# A nanobody against a Paraburkholderia NIPSNAP protein

The starting design is a 125-residue nanobody that sits against a NIPSNAP protein from Paraburkholderia, or possibly one domain of it. All structures and changes in binding described here come from computation, not experiment.

Target sequence: MFYELRTYICTPGRLHAVAERFEHPVLGIFHELGIQTIGFWTTEADSKSELIYLLKWNSEAERAEKMGAFLKDPRWLEAKLSSERDGPIVESFSAKTLTPTTFSALR

Starting nanobody: QVQLVESGGGLVQTGGSLRLSCAASGRTSSLLRMGWFRQAPGKEREFVSSISWKSGRTFYANSVKGRFTISRDNAKNTVYLQMNSLKAEDTAVYYCAANDDPFGDVGSELYYVYWGQGTQVTVSS

The two are predicted to dock like this:
Amino acid sequence: MFYELRTYICTPGRLHAVAERFEHPVLGIFHELGIQTIGFWTTEADSKSELIYLLKWNSEAERAEKMGAFLKDPRWLEAKLSSERDGPIVESFSAKTLTPTTFSALR
Amino acid sequence: QVQLVESGGGLVQTGGSLRLSCAASGRTSSLLRMGWFRQAPGKEREFVSSISWKSGRTFYANSVKGRFTISRDNAKNTVYLQMNSLKAEDTAVYYCAANDDPFGDVGSELYYVYWGQGTQVTVSS
Repeated sequence: MFYELRTYICTPGRLHAVAERFEHPVLGIFHELGIQTIGFWTTEADSKSELIYLLKWNSEAERAEKMGAFLKDPRWLEAKLSSERDGPIVESFSAKTLTPTTFSALR
Repeated sequence: QVQLVESGGGLVQTGGSLRLSCAASGRTSSLLRMGWFRQAPGKEREFVSSISWKSGRTFYANSVKGRFTISRDNAKNTVYLQMNSLKAEDTAVYYCAANDDPFGDVGSELYYVYWGQGTQVTVSS
């Protein structure tokens, strides 16, 4: 069991569009696939707009299976194309695998 | 659609160097990451290195850190892999790969949707 922290640096002015794409259709697809979301946060500092979210995985095999299915979902592929008609709305991303400490409330 | 063409493979002695190139064409404006994977005979394809299209941030497999350097030329839509201090275990077909999906990853081939045909690298003793 591990957590995955994902950070998007959004194209300037497009944080709202990234959040909307999560609301429809991404979170619905995540729910159908059983992808566990812990939380979503935004921050704006130093002229950067970021969307940060935390996922929980029981195993790497689970992540590969479920994220693999998500990446091929026609609803996601259509949403990516339509939201990015004028170029990408996510400029770059990072992902970190996290292991909770023994004192963490999330274990 | 994005097309990827590798070049620069060949035969080299242990300790030698090679530079691989991967040219991207087509709808390249949507790319987020490009990278290299390799497959030795009888083994699964493995991650070698990747670079973020916009930020230039690089990632390396542990087996190649300090010996391989990935770089890119934005004007030419081309990614390079400089391979130094080559060893026999570096012998493989090297594949260029690209990702245009923000739900992707830096090192898992699952998340790369465009692939080249591969270029052979052979390291002889």

Numbering runs sequentially along each chain and follows no antibody scheme. CDR3 puts Phe103 among the target's Phe22, Val26, Phe30, Tyr53, Met67, Phe70 and Trp76, a pocket formed mostly by helices. The backbone around it hydrogen-bonds to the target's Arg6 and Tyr8, while the binder's Asp100 and Asp105 form salt bridges with the target's Lys80 and Arg63. From CDR1 and CDR2, Leu32 and Lys54 rest on a target strand at Phe93 and Glu91.

Each mutant is compared with the parent sequence, the best design up to that point. Mutations always refer to the binder.

## p.Asp101Ser and p.Gly104Arg

The CDR3 pair p.Asp101Ser and p.Gly104Arg is expected to hurt binding badly, and the model cannot place the mutant reliably. In the parent, Asp101 lies against the target's Leu71, Trp76 and Lys80, hydrogen-bonding to Trp76. Serine may fall short of these partners, while arginine brings bulk and positive charge to where the Gly104 backbone bonds to the target's Arg6.

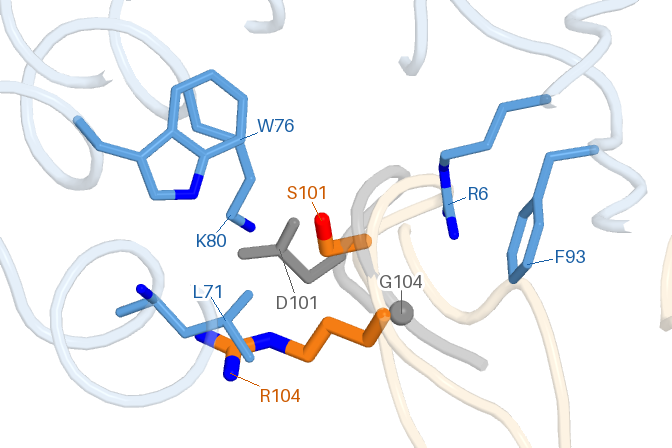
p.Asp101Ser and p.Gly104Arg overlaid on the parent pose near target Arg6, Trp76 and Lys80, with old side chains gray, new ones orange and target residues blue. These views use one predicted model apiece and draw its polar contacts as dashes; the description keeps to bonds found in a majority of the models.

## p.Ser52Phe, p.Lys54Ser and p.Phe103Ile

With p.Ser52Phe and p.Lys54Ser in CDR2 and p.Phe103Ile in CDR3, the mutant is far less likely to bind, by the model. No dependable pose emerges. Isoleucine is hydrophobic but probably cannot fill the pocket as a flat ring does. The CDR2 mutations may contribute by adding bulk near the target's Ser92 and shortening the side chain on its Glu91.

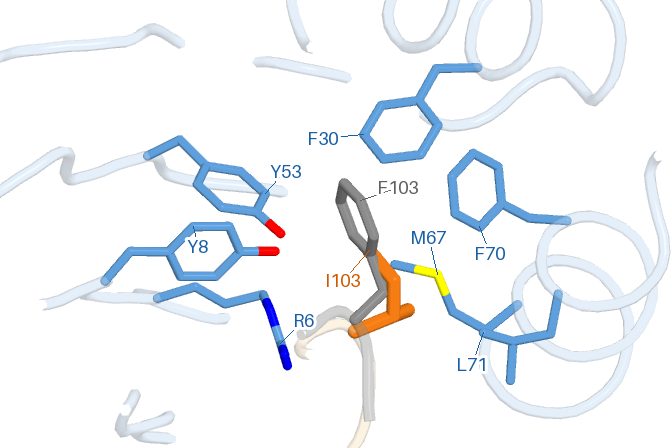
p.Phe103Ile among target Phe30, Tyr53, Met67 and Phe70.

## p.Pro102Asp and p.Tyr111Phe

Combining p.Pro102Asp and p.Tyr111Phe in CDR3 gives a mutant that greatly underperforms in silico. Its position on the target is uncertain. Pro102 normally nestles against the target's Tyr8, Trp76 and Val90, so aspartate would put a charge on a largely nonpolar surface and loosen the backbone. That seems more disruptive than removing a hydroxyl near the target's Met67 and Leu71, though neither is tested alone.

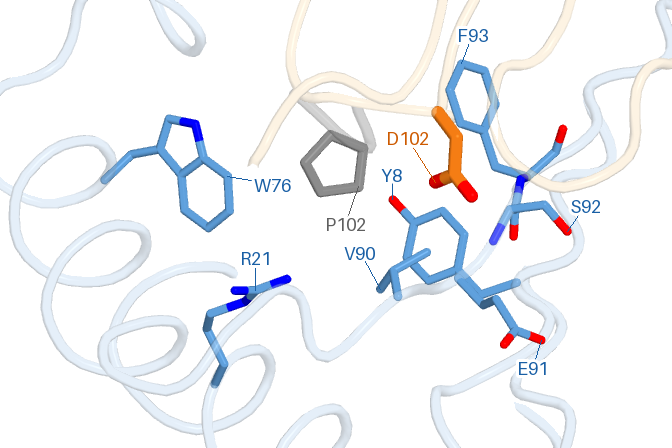
p.Pro102Asp overlaid on the parent pose near target Tyr8, Trp76 and Val90.

## p.Asp101Trp and p.Asp105Tyr

Two aromatic substitutions in CDR3, p.Asp101Trp and p.Asp105Tyr, are expected to hurt severely. The model settles on no clear arrangement. The mutations remove the carboxylates that bond to the target's Trp76 and Arg63, and large rings may not fit in their place.

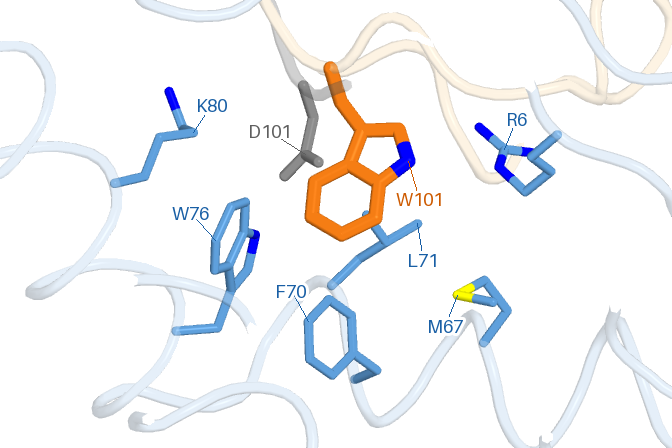
p.Asp101Trp overlaid on the parent pose near target Leu71, Trp76 and Lys80.

## p.Arg33Val and p.Ser108Met

The mutant carrying p.Arg33Val in CDR1 and p.Ser108Met in CDR3 outperforms the parent in silico. Neither old side chain holds a lasting contact. Val33 now rests on the target's Phe93, a ring well suited to a small hydrophobic partner, while Met108 only grazes the target's Glu60 and Arg63. The valine offers the clearer explanation, but the effects are not separated. Both enter the parent sequence.

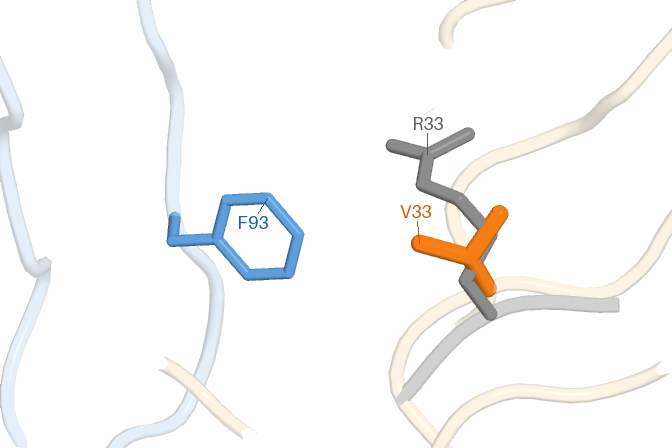
p.Arg33Val beside target Phe93.

## p.Gly104Phe and p.Met108Gln

By the model, p.Gly104Phe with p.Met108Gln in CDR3 leaves the nanobody much less likely to bind. There is no trustworthy pose. As with arginine earlier, a large side chain at 104 may crowd the backbone's approach to the target's Arg6. Met108 has little contact to lose.

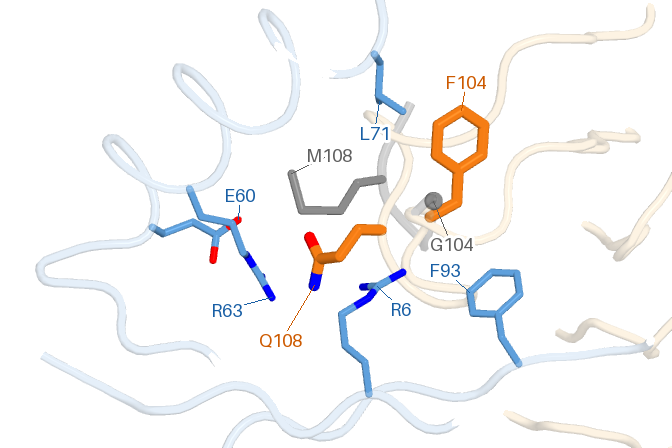
p.Gly104Phe and p.Met108Gln with target Arg6, Glu60 and Arg63.

## p.Asn99Leu and p.Tyr111Asp

Together, the CDR3 mutations p.Asn99Leu and p.Tyr111Asp are expected to help. Where Asn99 hardly reaches the target's Phe93, leucine lies against it, plausibly extending the hydrophobic cluster of Leu32 and Val33. Asp111 keeps the tyrosine's contact with the target's Leu71, so any benefit there is unexplained.

Elsewhere, the binder's Asp101 and Phe103 gain contact with the target's Lys80 and Met67, respectively. The binder's Pro102 slips off the target's Trp76, and Asp105 nears the target's like-charged Glu60. This mutant becomes the parent sequence.

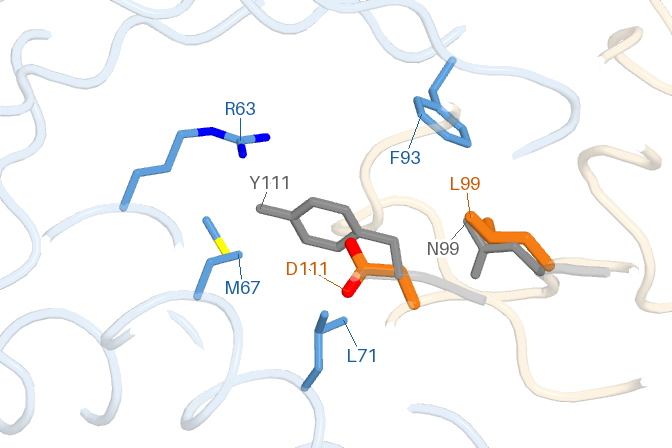
p.Asn99Leu and p.Tyr111Asp with target Phe93, Met67 and Leu71.

## p.Ser29Lys and p.Phe103Ser

Pairing p.Ser29Lys in CDR1 with p.Phe103Ser in CDR3 produces a mutant that underperforms heavily in silico. It cannot be positioned with confidence. Ser29 only skims the target's Pro88, so the likelier cause is the small, polar serine at 103, which would leave the hydrophobic pocket mostly empty.

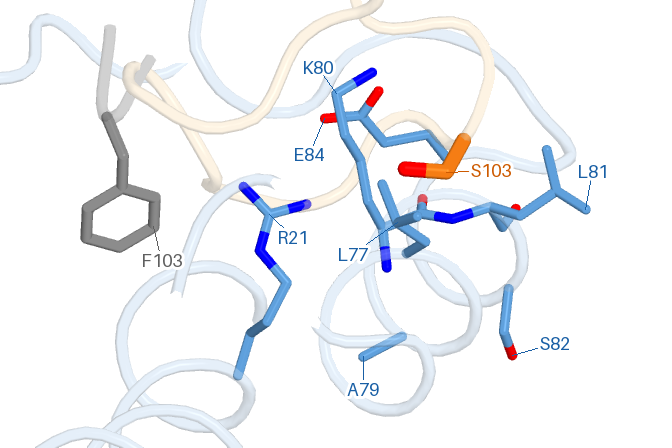
p.Phe103Ser overlaid on the parent pose, with target Arg21, Leu77 and Lys80.

## p.Leu99Tyr and p.Asp111Ile

In CDR3, p.Leu99Tyr and p.Asp111Ile are expected to hurt considerably. The new residues still meet the target's Phe93 and Leu71, but their neighbors shift. The binder's Val33 loses the target's Phe93, Asp101 loses its Leu71, and Phe103 loses its Tyr53. New polar links to the target's Lys80 and Arg6 apparently do not compensate. Tyrosine may be too large to share Phe93 with the valine.

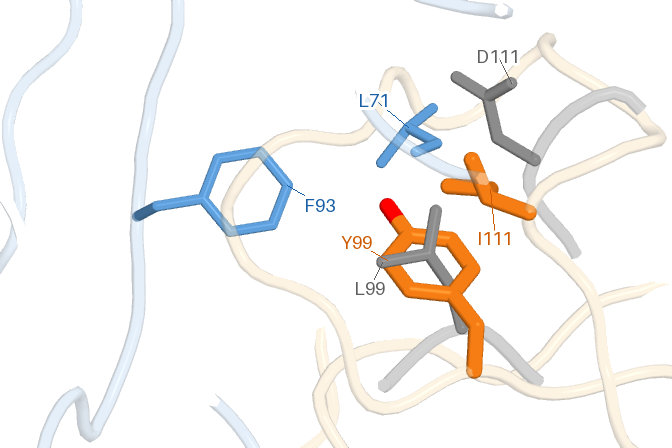
p.Leu99Tyr and p.Asp111Ile with target Phe93 and Leu71.

## p.Leu32Thr and p.Asp100Glu

A nanobody with p.Leu32Thr in CDR1 and p.Asp100Glu in CDR3 is far less likely to bind, by the model. No convincing complex forms. Threonine offers the target's Phe93 less hydrophobic surface, and the longer glutamate may disturb the backbone hydrogen bond from position 100 to the target's Lys80.

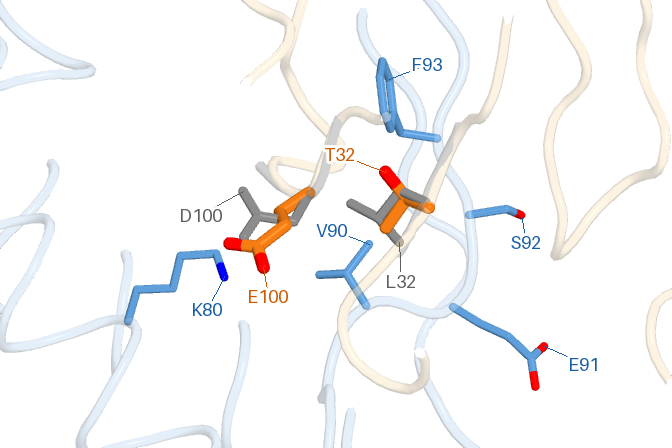
p.Leu32Thr and p.Asp100Glu overlaid on the parent pose near target Phe93 and Lys80.

## p.Ser30Tyr, p.Asp100Tyr and p.Phe103Trp

With p.Ser30Tyr in CDR1 plus p.Asp100Tyr and p.Phe103Trp in CDR3, the mutant underperforms by a wide margin in silico. Its placement is unresolved. Tryptophan may overfill the pocket, and Tyr100 removes a negative charge beside the target's Lys80. Ser30 makes only glancing contact with the target's Pro88.

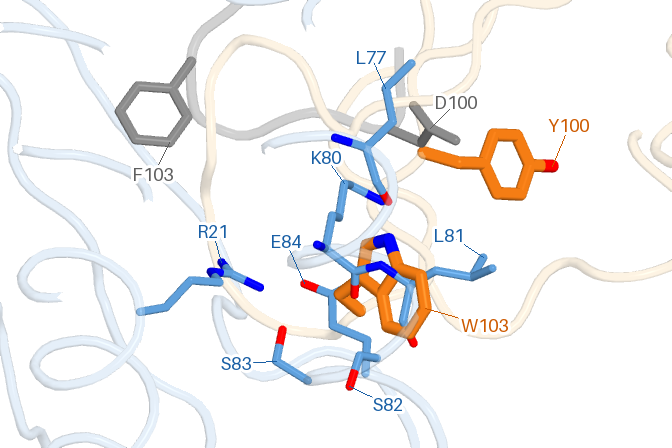
p.Phe103Trp and p.Asp100Tyr overlaid on the parent pose, with target Arg21, Lys80 and Glu84.

## p.Ser29Glu and p.Ser55Leu

The combination of p.Ser29Glu in CDR1 and p.Ser55Leu in CDR2 is expected to make little difference. Glu29 stays as marginal to the target's Pro88 as serine is. Leu55 makes fuller contact with the target's Ser92, but a small polar partner probably offers leucine little. The parent sequence is retained.

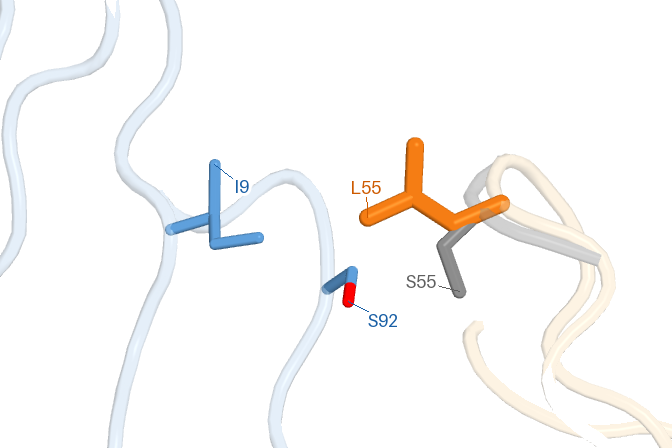
p.Ser55Leu with target Ile9 and Ser92.

## p.Gly104Ser and p.Val106Phe

Introducing p.Gly104Ser and p.Val106Phe into CDR3 leaves the design about as likely to bind, by the model. Ser104 preserves the backbone hydrogen bond to the target's Arg6, suggesting that this position needs a small residue but not strictly glycine. Phe106 rests on the target's Phe93, as valine does. Neither is carried forward.

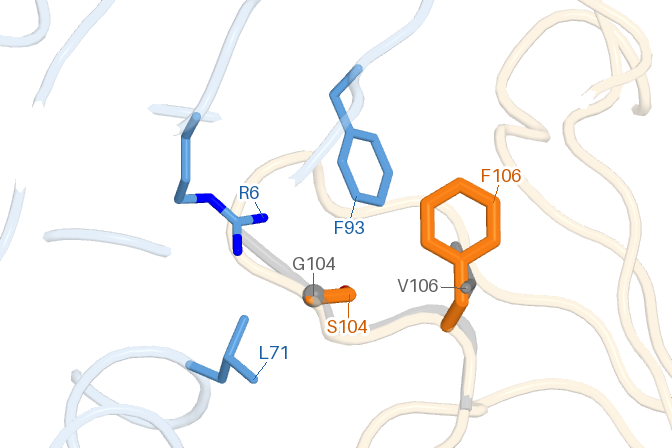
p.Gly104Ser and p.Val106Phe with target Arg6 and Phe93.

## p.Asp105Pro and p.Asp111Tyr

The CDR3 mutations p.Asp105Pro and p.Asp111Tyr, a reversion, are expected to hurt greatly. Proline gives up the salt bridge to the target's Arg63, and the binder's Pro102 and Phe103 lose the target's Val90 and Tyr53, respectively. Tyr111 adds the target's Met67 to its contacts, and the binder's Asp100 and Asp101 both gain salt bridges to the target's Lys80. Because earlier parents accommodate Tyr111, proline is the stronger suspect.

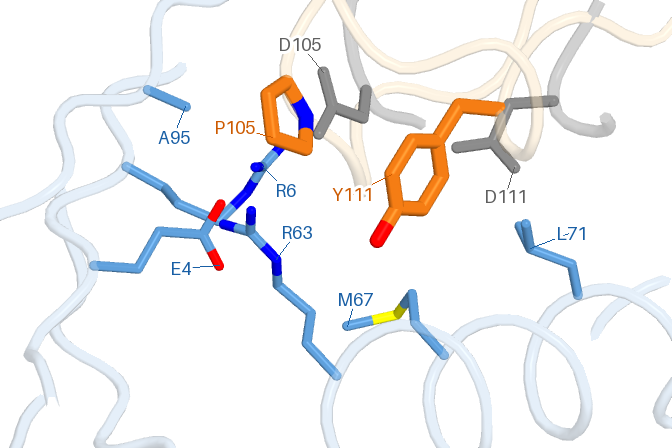
p.Asp105Pro and p.Asp111Tyr with target Arg63, Met67 and Leu71.

## p.Val33Tyr and p.Asp105Pro

When p.Val33Tyr in CDR1 accompanies p.Asp105Pro in CDR3, the mutant sharply underperforms in silico. The model finds no credible pose. Proline again removes the charge that pairs with the target's Arg63, and tyrosine may crowd the cluster on its Phe93.

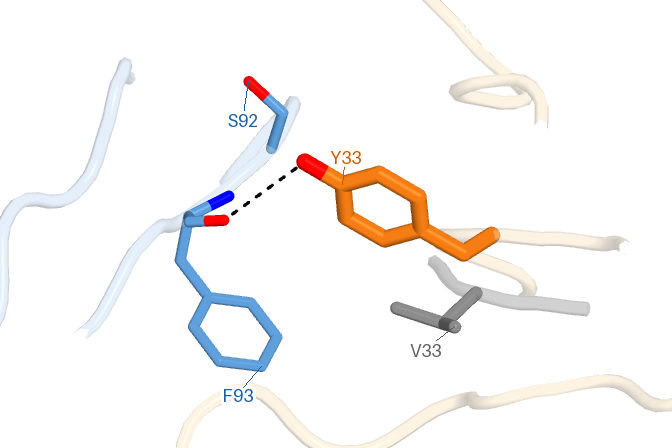
p.Val33Tyr with target Ser92 and Phe93.

## p.Leu32Tyr and p.Asp100Glu

The model makes the mutant with p.Leu32Tyr in CDR1 and p.Asp100Glu in CDR3 less likely to bind. Tyr32 spreads along the target from Val90 to Phe93 and hydrogen-bonds to the Val90 backbone, but the binder's Val33 loses Phe93. Glu100 loses the backbone hydrogen bond to the target's Lys80, from which the binder's Asp101 also withdraws. These losses seem to outweigh the tyrosine's wider reach.

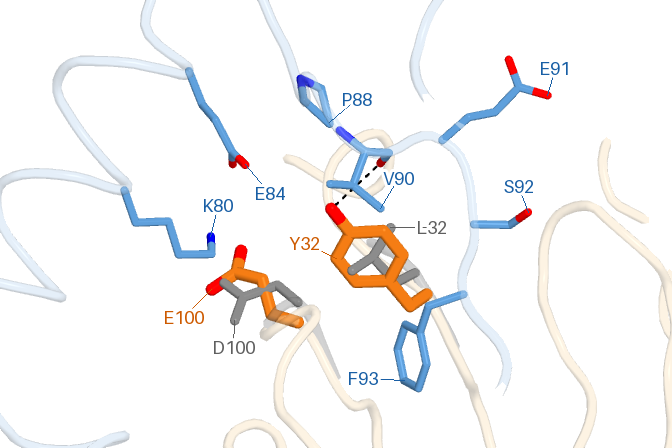
p.Leu32Tyr and p.Asp100Glu with target Val90, Phe93 and Lys80.

## p.Ser29Tyr, p.Ser52Tyr and p.Phe103Tyr

One tyrosine in each CDR, through p.Ser29Tyr, p.Ser52Tyr and p.Phe103Tyr, is expected to hurt substantially. Tyr29 gains contact with the target's Pro88, and Tyr52 with its Phe93 and Ser94. Tyr103 remains in the pocket, trading the target's Tyr53 for Tyr8. Burying its hydroxyl may be costly, but the contacts alone do not account for so large a drop.

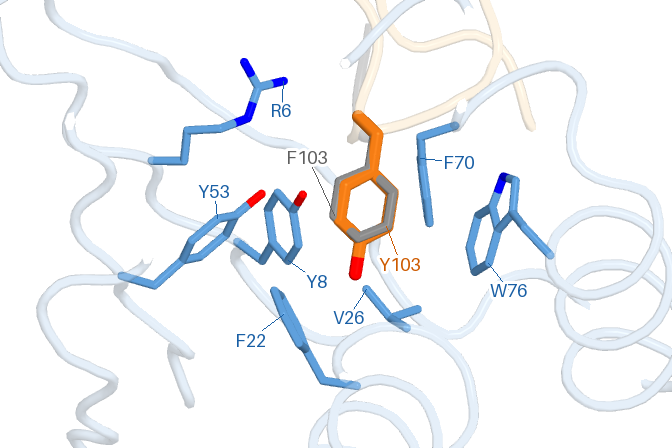
p.Phe103Tyr among target Tyr8, Phe22, Tyr53 and Trp76.

## p.Met34Val, p.Lys54Arg and p.Ser55Gly

With p.Met34Val in CDR1 and p.Lys54Arg and p.Ser55Gly in CDR2, the mutant outperforms the parent in silico. Arg54 keeps lysine's contact with the target's Glu91 and adds a hydrogen bond to its backbone, while the binder's Arg57 settles on the target's Ser94. Neither Val34 nor Gly55 has a lasting contact, though glycine may let the loop adjust. Credit cannot be divided, and all three are kept.

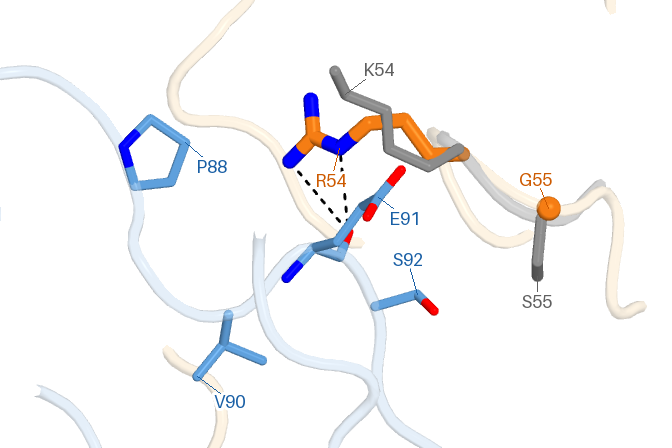
p.Lys54Arg and p.Ser55Gly with target Val90, Glu91 and Ser92.

## The resulting design

The best design overall carries p.Arg33Val, p.Met34Val, p.Lys54Arg, p.Ser55Gly, p.Asn99Leu, p.Ser108Met and p.Tyr111Asp. By the model, it is far more likely to bind than the starting nanobody, and its interface is predicted with confidence.

Final nanobody: QVQLVESGGGLVQTGGSLRLSCAASGRTSSLLVVGWFRQAPGKEREFVSSISWRGGRTFYANSVKGRFTISRDNAKNTVYLQMNSLKAEDTAVYYCAALDDPFGDVGMELDYVYWGQGTQVTVSS

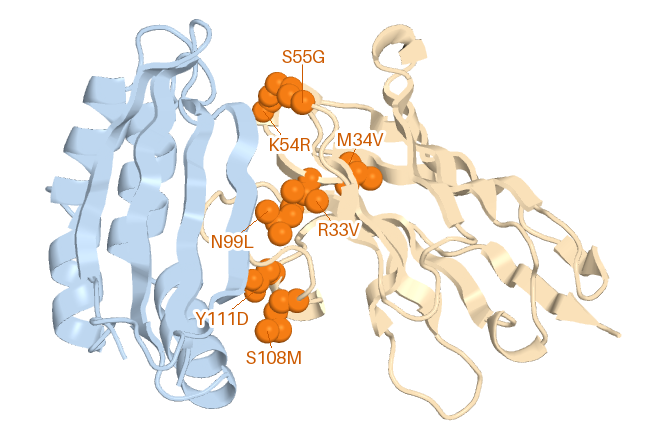
The final complex, with the target pale blue, the binder pale orange and side chains that differ from the start as orange spheres.

## What this target wants from a binder

The predictions favor phenylalanine at binder position 103, filling the target's hydrophobic pocket. Around it, they favor Pro102 and a small residue at 104, whose backbones meet the target's Arg6 and Tyr8. Aspartates at 100, 101 and 105 suit the target's Lys80, Trp76 and Arg63.

The improved designs keep that segment and build beside it. The target's Phe93 is best served by aliphatic side chains at binder positions 32, 33 and 99, with valine or phenylalanine at 106. Arginines at binder positions 54 and 57 lie along the same strand, and Asp111 sits by the target's Leu71.

The predictions argue against replacing the binder's Phe103, adding bulk at 104, losing the aspartates or crowding the target's Phe93 with tyrosines, even where that adds contacts. Since every mutant combines mutations, these preferences for individual positions remain inferences.